User: How does an antibody hold a surface that is greasy in the middle and charged at the rim? The target is muconolactone delta-isomerase, a bacterial enzyme that helps break down aromatic compounds. The site is one face of a helix, rich in leucine, alanine and glycine, with acidic side chains and loops around it.
Target sequence: MQQQVNKPDTMLLTILLKHDQSHNLEQIQAHMKKQNWWERFPVEGTRVVSWTVAMGLGQIVTLELPPALLGQVNVELERSAWGVFRTECYPTYDFVPVRERIRERIRNGGQ
Starting design, heavy then light chain: VH: DVQLQQSGAELVRPGASVKLSCKASGYDFTKYVMHWVKQTPVHGLEWIGAIFVKMGYNAYSQKFKGKATKTADKSSSTAYMELRSLTSEDSAVYYCTIETLDPGTLNYWGQGTLVTVSS VL: DIVMTQSPKSMSMSVGERVTLSCKASENVFKYLSWYQQKPEQSPKLLIYGASTRYTGVPDRFTGSGSATDFTLTLSSVQAEDLADYYCGQMLKYPLTFGAGTKLELK

In silico complex, binder last:
């Protein structure tokens, strides 16, 4: 969703929901249902840019959000994802424009 | 058990700089977002900025860019805010505050540091 | 920047009266609205977060309500200890912004 780079006042956050493998799929799904995860996450005011499963790792979710909601996202992860996931969060930026600038530089003589 | 202990009152001359401190205890210093807030009778509560050590994030209100510089020292669990090029408009009470429940829920506040800029 | 407008500016009350304070946001802040109490020479104290959730230790006579742009703080029966300044603040986006406050005074 590269076109969302133009929203001032927002950032991207990439969240890893890592399987700890002490829980099978049924246990994870039961926990998520008990926590009402699918209605509570992502928190209001954020947008899902992508949500993928990386087989063997877990889920990778990238959100677009106001930076002021970083704490709210963190609290929701601790509230409803912990117990069945190990979570990591990384500020993220869109590399496609950077790549295009590099390619343009190369076309113009390798500068 | 969470406590934020701020440094003592400052009386300073115009043009000088001052460095305020906020020592945190009772929680993992890197875990929660810390904010700085200015209070004056004329302007009320004004947000200066936030620092989120866990994420490496340090944001400023546009009004305070160039005026304020926030840093954090993990080893001493202490946040700092330097105010430069002081004028009488910088006279205020300055608070550090953290959010520990929801984002923007400023639920623990330091006692405040009075900064007085006088000629 | 999101402008937070509080009304009234001040209010004189007798103990036991019901009080309603207003806070309006210049744009949708969803539920990301907090209420603070500040007594003279003290730090602000959180009363309400998420528009309607009482913080720990806050008496149930304090009730927050509203969403999006219009919010209220209601004190069902004012006590002498509730005489203070009350501020709302939006917690949706930086810069965080606060209302100018409502002063609650004893008649």
């Amino acid at each position: 969703m590269q076109q969302q780079v133009n929203k001032p006042d927002t950032m991207l956050l990439t969240i890893l929901l890592k399987h700890d493998q002490s829980h099978n799929l049924e246990q994870i799904q039961a926990h998520m249902k008990k926590q009402n995860w699918w209605e509570r996450f992502p928190v209001e005011g954020t947008r899902v840019v992508s949500w993928t499963v990386a087989m063997g790792l877990g889920q990778i979710v990238t959100l677009e959000l106001p930076p002021a909601l970083l704490g709210q996202v963190n609290v929701e992860l601790e509230r409803s994802a912990w117990g069945v996931f190990r979570t990591e969060c990384y500020p993220t930026y869109d590399f496609v424009p950077v790549r295009e600038r590099i390619r343009e530089r190369i076309r113009n003589g390798g500068q | 058990d969470v406590q934020l202990q701020q440094s003592g009152a400052e009386l300073v001359r115009p043009g000088a700089s001052v460095k305020l401190s906020c020592k945190a205890s009772g929680y993992d210093f890197t875990k929660y977002v810390m904010h700085w807030v200015k209070q004056t009778p004329v302007h009320g509560l004004e947000w200066i900025g936030a620092i989120f050590v866990k994420m490496g994030y340090n944001a400023y209100s546009q009004k305070f860019k160039g005026k304020a510089t926030k840093t954090a020292d993990k080893s001493s669990s202490t946040a700092y805010m330097e105010l430069r090029s002081l004028t009488s408009e910088d006279s205020a009470v300055y608070y550090c505050t953290i959010e520990t429940l929801d984002p923007g829920t400023l639920n623990y506040w330091g006692q405040g540091t009075l900064v007085t800029v006088s000629s | 920047d999101i402008v937070m407008t509080q009304s009234p500016k001040s209010m004189s009350m007798s103990v036991g009266e019901r009080v309603t304070l207003s806070c309006k946001a210049s744009e949708n802040v969803f539920k990301y609205l907090s209420w603070y109490q500040q007594k003279p020479e003290q730090s602000p104290k959180l009363l309400i977060y998420g528009a309607s959730t009482r913080y720990t230790g806050v008496p149930d006579r304090f009730t927050g309500s509203g969403s999006a742009t219009d919010f209220t703080l209601t004190l069902s029966s004012v006590q002498a200890e509730d005489l203070a300044d009350y501020y709302c603040g939006q917690m949706l986006k930086y810069p965080l912004t606060f209302g100018a406050g409502t002063k609650l005074e004893l008649k």
What does this design do there?

Model: It lays aromatic and aliphatic side chains on the greasy strip. Numbering is sequential along each chain. In the light chain, F30 packs on the target's E44 and G45, Y32 packs on E44, L69 and Q72 and hydrogen-bonds to the backbone of E44, L92 packs on L69, and Y94 covers P67 and A68. In the heavy chain, F52 packs on the target's L70, Y57 on P67, and M55 on C89 and P91, while K54 hydrogen-bonds to N74. Every structure and binding effect here is a computational prediction; none was measured. A variant becomes the baseline only if it is predicted to bind better.

User: Take heavy G104->L + heavy N107->D, both in CDR-H3, with light F30->Y in CDR-L1. Does this variant show enhanced affinity over the baseline?

Model: No, predicted affinity is comparable, so the baseline stays. Heavy G104 has no steady contact; L104 packs on the target's G71 and Q72. Heavy 107 touches nothing steadily before or after, and light Y30 keeps the packing of F30 on E44 and G45. The contacts gained don't explain why there is no net benefit.

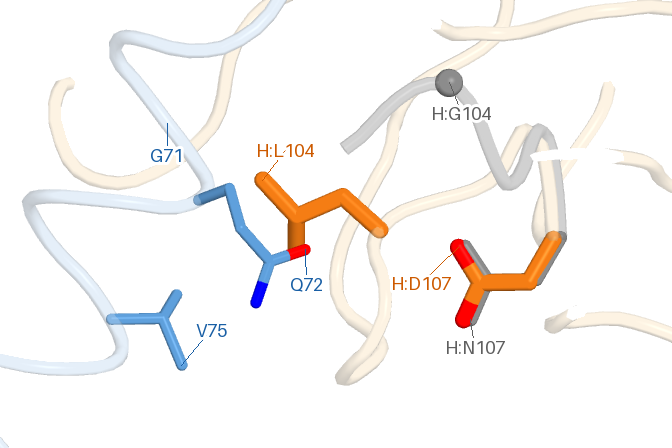
Heavy G104->L + heavy N107->D near the target's G71, Q72 and V75, with old side chains gray, new ones orange and target residues blue; the old binder is laid onto the new pose. In every panel, a dashed line is a polar contact in that particular model; the text follows the consensus of the predictions, so the two can differ.

User: Next, heavy E99->Q in CDR-H3, light F30->N in CDR-L1 and light M91->Y in CDR-L3. Does the binder become less sticky toward the target?

Model: Yes, it is predicted to be less sticky. Light N30 hydrogen-bonds to the target's E44 and still packs on it, but loses G45. Heavy 99 and light 91 make only light contacts in either form. A small polar side chain probably covers this spot less well than an aromatic ring, though three substitutions changed together.

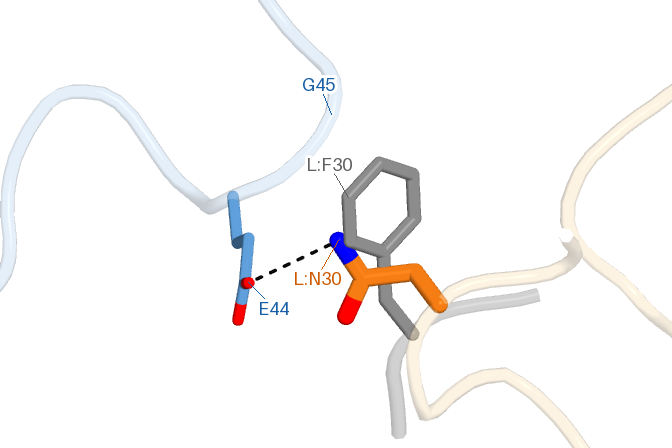
Light F30->N beside the target's E44 and G45.

User: What about heavy K54->R in CDR-H2 with light Y32->R + light L92->R, in CDR-L1 and CDR-L3? Is binding to the target going down?

Model: Yes, it is predicted to go down, and by a lot. The model no longer places this variant reliably, so its new contacts can't be read. At stake are heavy K54's hydrogen bond to the target's N74, light Y32's packing and hydrogen bond at E44, and light L92's packing on L69. Putting charge where L92 met a leucine is a likely part of the problem.

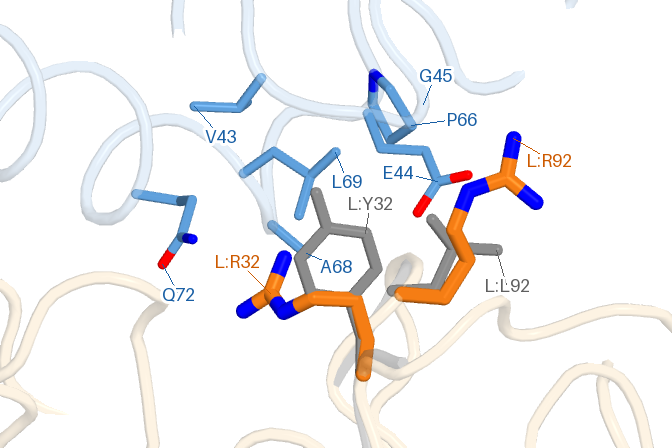
Light Y32->R + light L92->R, laid onto the earlier pose, with the target's V43, E44, G45, P66, A68, L69 and Q72.

User: Would heavy F52->M in CDR-H2, heavy G104->N in CDR-H3 and light Y32->H in CDR-L1 damage the interface?

Model: Yes, predicted binding likely suffers. Light H32 keeps the hydrogen bond to the backbone of the target's E44 and the packing on L69, but no longer packs on E44 or Q72. Heavy M52 loses F52's contact with L70. Heavy N104 does gain packing on G71 and Q72 and a hydrogen bond to the backbone of G71. Those gains apparently don't repay the lost aromatic surface.

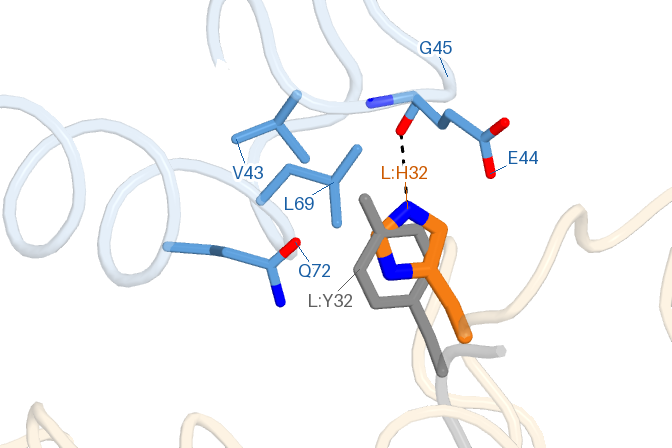
Light Y32->H with the target's V43, E44, G45, L69 and Q72.

User: Does the variant with heavy L101->I in CDR-H3, light Y32->S in CDR-L1 and light Y94->R in CDR-L3 gain affinity over the baseline?

Model: No, its predicted affinity is strongly diminished, and no reliable placement comes out. The baseline's light Y32 holds the target's E44, L69 and Q72, and light Y94 packs on P67 and A68; heavy L101 only grazes V75. Serine is far smaller than tyrosine, and arginine brings charge to a greasy spot, so losing both rings is the likelier trouble.

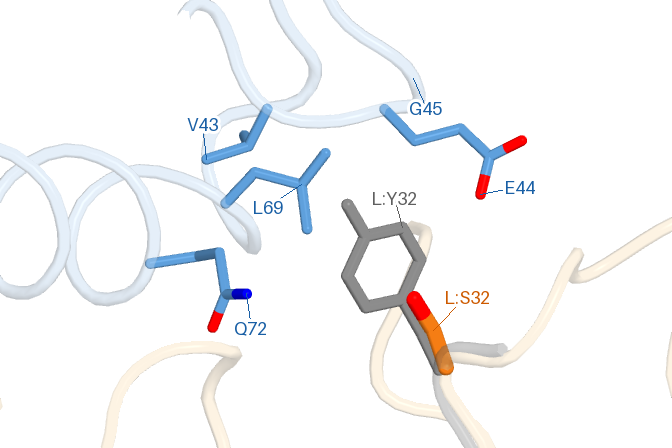
Light Y32->S, laid onto the earlier pose, with the target's V43, E44, G45, L69 and Q72.

User: And heavy K31->N in CDR-H1, heavy P103->F in CDR-H3 and light Y94->N in CDR-L3: is the binder less sticky?

Model: Yes, the prediction is a less sticky binder. Light Y94 packs on the target's P67 and A68, whereas N94 only brushes them. Heavy N31 loses a faint touch on E78, and heavy F103 adds a faint one on V75. The backbone of heavy L101 also gains a hydrogen bond to N74, without rescuing the variant. The smaller, polar asparagine probably leaves the proline and alanine poorly covered.

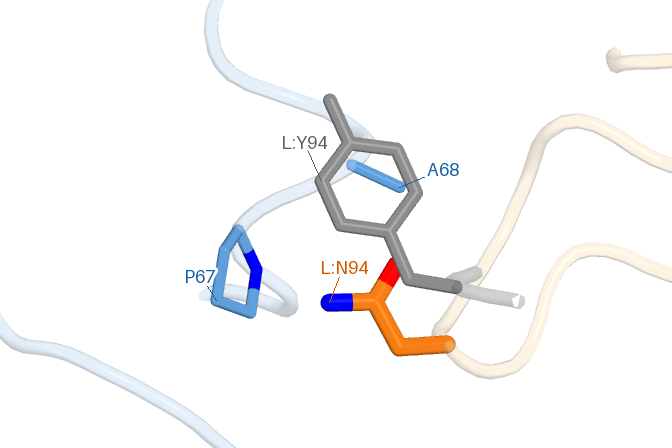
Light Y94->N over the target's P67 and A68.

User: With heavy P103->L in CDR-H3, light F30->N in CDR-L1 and light L92->T in CDR-L3, does binding go down?

Model: Yes, it is predicted to go down. The binder settles in a shifted pose. Light N30 keeps the target's E44 but loses G45, and light T92 merely skims P66, A68 and L69 where L92 packed on L69. Heavy L103 makes only light contact, as P103 did. Two smaller, more polar light-chain residues probably weaken the greasy contact.

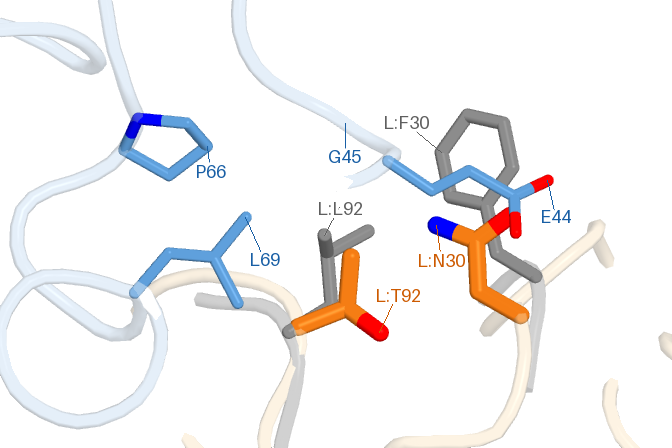
Light F30->N + light L92->T near the target's E44, G45, P66 and L69.

User: Does combining heavy F52->K in CDR-H2, heavy P103->Q in CDR-H3 and light L96->M in CDR-L3 harm the interface?

Model: Yes, predicted binding likely suffers badly, and the pose shifts. Heavy K52 loses F52's packing on the target's L70. The backbone of heavy Q103 gains a hydrogen bond to Q72, heavy M55 moves onto L70, and light M96 touches A68 as lightly as L96 did. A charged lysine is a poor replacement for phenylalanine against leucine, but the contacts alone don't account for so large a drop.

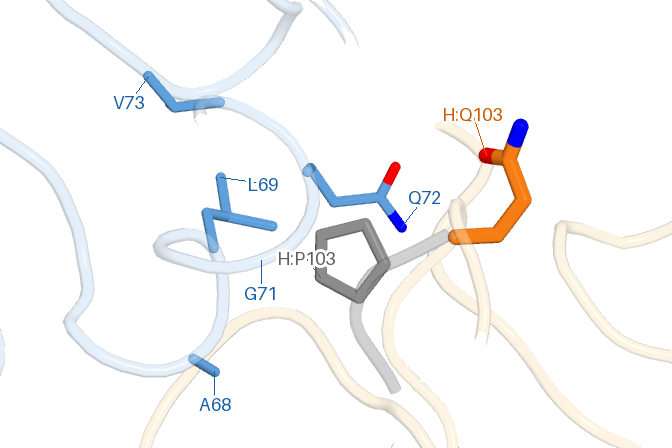
Heavy P103->Q near the target's A68, L69, G71, Q72 and V73.

User: Three neighbours in CDR-H3 now: heavy D102->V + heavy P103->S + heavy G104->M. Is affinity enhanced?

Model: No, it is predicted to be strongly diminished, with no dependable pose. In the baseline, heavy D102 lightly touches the target's V75 and R79, P103 lightly touches Q72, and G104 has no steady contact. Losing the negative charge near R79 may matter, but such slight contacts don't explain the size of the fall.

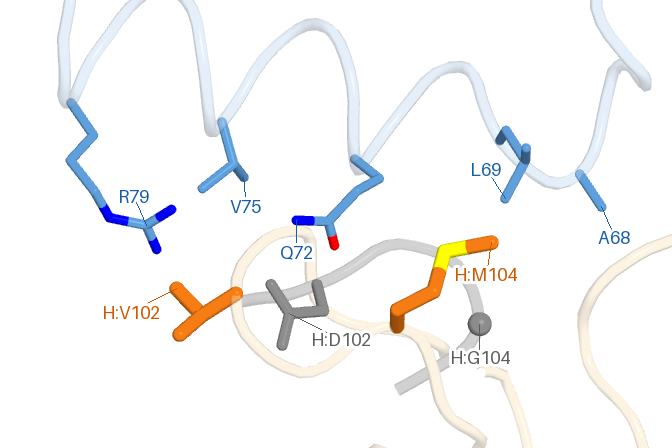
Heavy D102->V + heavy G104->M with the target's A68, L69, Q72, V75 and R79.

User: Heavy Y57->G in CDR-H2 with light L92->K + light K93->W in CDR-L3: less sticky?

Model: Yes, less sticky by prediction. Light W93 packs on the target's D9, T10 and P66, more than K93 managed. Yet light K92 only grazes L69, where L92 packed, and heavy G57 drops Y57's packing on P67. The tryptophan's new surface probably can't offset two lost greasy contacts.

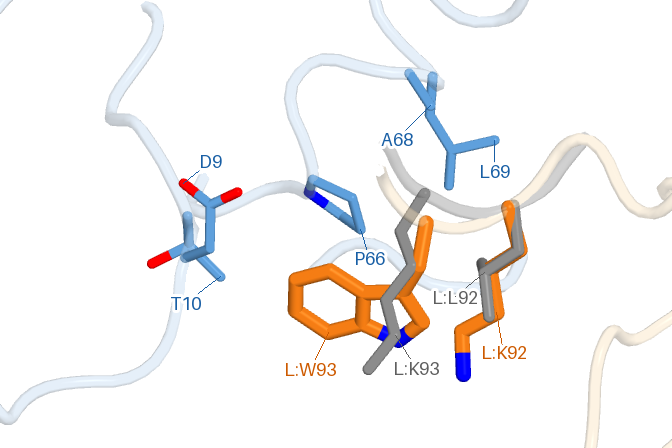
Light K93->W + light L92->K with the target's D9, T10, P66, A68 and L69.

User: Does binding go down with heavy E99->Q in CDR-H3 and light M91->Y + light L92->F in CDR-L3?

Model: No, it is predicted to stay level. Light F92 keeps the packing on the target's L69 and spreads onto G45 and P66. An earlier variant carried the same changes at heavy 99 and light 91, but with light F30->N instead of L92->F, and was predicted worse. So that pair need not cost binding; either N30 hurts or F92 compensates.

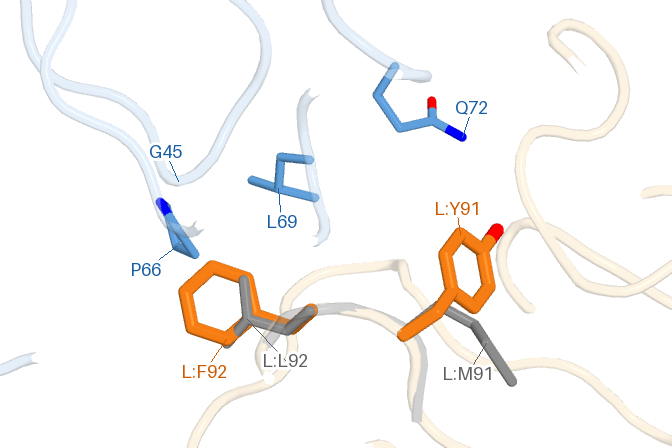
Light L92->F + light M91->Y near the target's G45, P66, L69 and Q72.

User: Would heavy G104->L in CDR-H3, light F30->Y in CDR-L1 and light M91->Y in CDR-L3 damage the interface?

Model: No, it likely benefits predicted binding, and these three substitutions enter the baseline. Heavy L104 packs on the target's G71, Q72 and V75, light Y30 holds E44 and G45 as F30 did, and Y91 adds a light touch on Q72. In a shifted pose, light K93 packs on P66 and forms a salt bridge with D9. The first variant shared L104 and Y30 but had heavy D107 instead of light Y91, and stayed level, so the difference lies in that exchange.

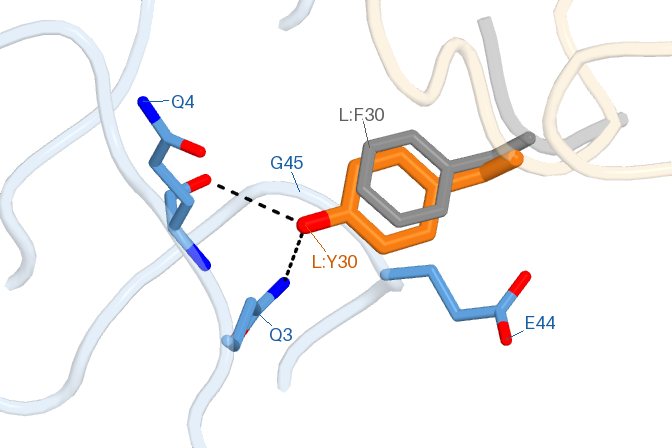
Light F30->Y with the target's Q3, Q4, E44 and G45.

User: Against this baseline, do heavy F52->R in CDR-H2, light Y30->F in CDR-L1 and light Y91->R in CDR-L3 enhance affinity?

Model: No, predicted affinity is comparable, and the baseline stays. Light F30 packs just as Y30 does. Heavy R52 loses the target's L70, and light K93 loses its salt bridge with D9, but light R91 hydrogen-bonds to Q72 and to the backbone of A68. The new polar contacts may balance the losses.

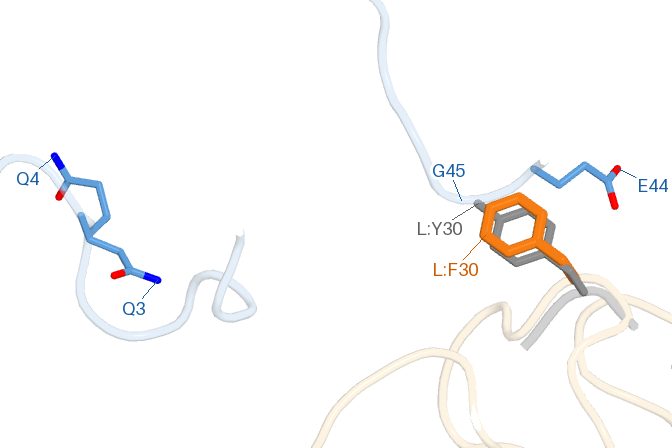
Light Y30->F with the target's Q3, Q4, E44 and G45.

User: What if light Y30->F + light Y32->F in CDR-L1 join light L92->P in CDR-L3? Less sticky?

Model: Yes, far less sticky by prediction, with no trustworthy pose. Light F30 has held its contacts elsewhere, so suspicion falls on the other two. F32 can't make Y32's side-chain hydrogen bond to the backbone of the target's E44, and P92 replaces a leucine that packs on L69. Which matters more can't be separated.

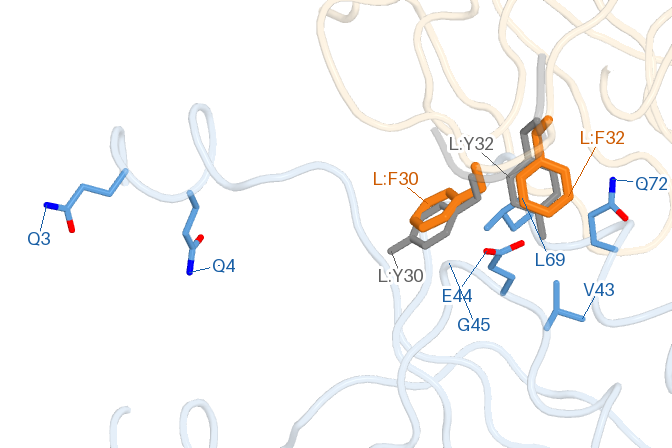
Light Y32->F + light Y30->F with the target's Q3, Q4, V43, E44, G45, L69 and Q72.

User: With heavy M55->F in CDR-H2, heavy L101->Q in CDR-H3 and light L92->F in CDR-L3, is binding going down?

Model: No, it is predicted to go up instead, and all three substitutions join the baseline. Heavy Q101 keeps L101's packing on the target's V75 and adds a hydrogen bond to E78. Light F92 extends from L69 onto G45 and P66. Heavy 55 has no steady contact before or after. The larger ring and the new polar contact are plausible contributors, though not separable.

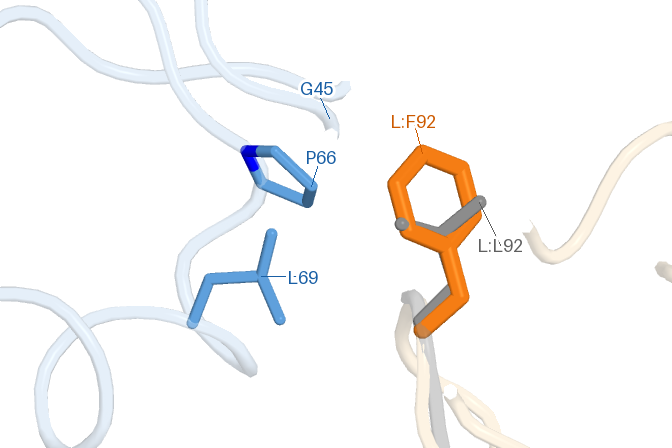
Light L92->F across the target's G45, P66 and L69.

User: Does heavy P103->A in CDR-H3, with light Y30->R in CDR-L1 and light Y91->L in CDR-L3, damage the interface?

Model: Yes, predicted binding likely suffers. Light R30 packs on the target's E44 but loses G45, and light L91 loses its light touch on Q72. Heavy A103 also stops touching Q72, Q101 drops its hydrogen bond to E78, and L104 leaves G71. Heavy F55 and Y57 gain packing on C89 and P67, which seems not to be enough. Arginine's charge suits E44 on paper, but no salt bridge appears.

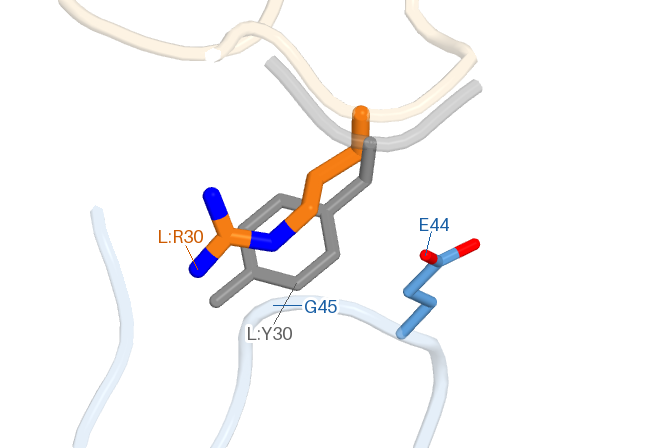
Light Y30->R beside the target's E44 and G45.

User: Does heavy L104->T in CDR-H3 with light Y91->L + light F92->M in CDR-L3 improve affinity?

Model: No, predicted affinity is diminished. Heavy T104 hydrogen-bonds to the target's Q72 and packs on it, but gives up G71 and V75. Light M92 only brushes P66, A68 and L69, where F92 packed on G45, P66 and L69. Less greasy surface is the likely reason, despite a new salt bridge between heavy D102 and R79.

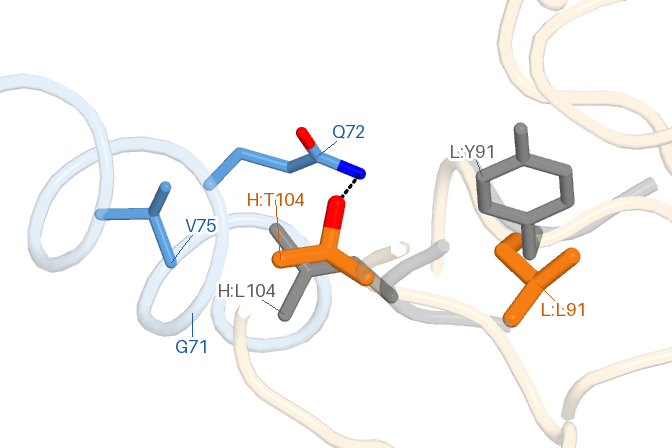
Heavy L104->T + light Y91->L with the target's G71, Q72 and V75.

User: Which design stands at the end, and what does this target want from a binder?

Model: The baseline with heavy M55->F, L101->Q and G104->L and light F30->Y, M91->Y and L92->F stands, predicted to bind far better than the start.
Final design, heavy then light chain: VH: DVQLQQSGAELVRPGASVKLSCKASGYDFTKYVMHWVKQTPVHGLEWIGAIFVKFGYNAYSQKFKGKATKTADKSSSTAYMELRSLTSEDSAVYYCTIETQDPLTLNYWGQGTLVTVSS VL: DIVMTQSPKSMSMSVGERVTLSCKASENVYKYLSWYQQKPEQSPKLLIYGASTRYTGVPDRFTGSGSATDFTLTLSSVQAEDLADYYCGQYFKYPLTFGAGTKLELK

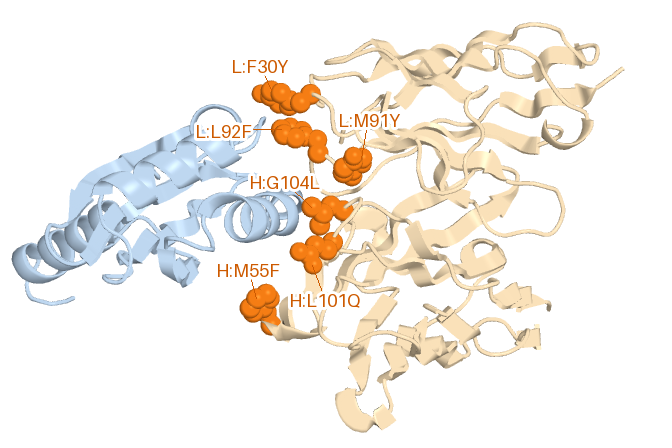
The whole final complex, target pale blue and binder pale orange, with side chains that differ from the start as orange spheres.

The predictions favor aromatic rings along the light chain. Position 32 wants tyrosine, which packs on the target's E44, L69 and Q72 and hydrogen-bonds to the backbone of E44; arginine, histidine, serine and phenylalanine all came in losing variants. Position 30 accepts phenylalanine or tyrosine over E44 and G45, while asparagine and arginine fared poorly. Position 92 favors phenylalanine, then leucine, against L69; avoid charged, small polar or proline replacements. Keep Y94 on P67 and A68, and K93 near D9.

In the heavy chain, leucine at 104 suits G71, Q72 and V75, and glutamine at 101 can pair packing on V75 with a hydrogen bond to E78. F52 covers L70, but its need is less certain, since one variant with arginine there held level. Leave P103 alone: every replacement came in a losing variant. Most substitutions were tested in groups, so these are leanings, not proof for any single residue.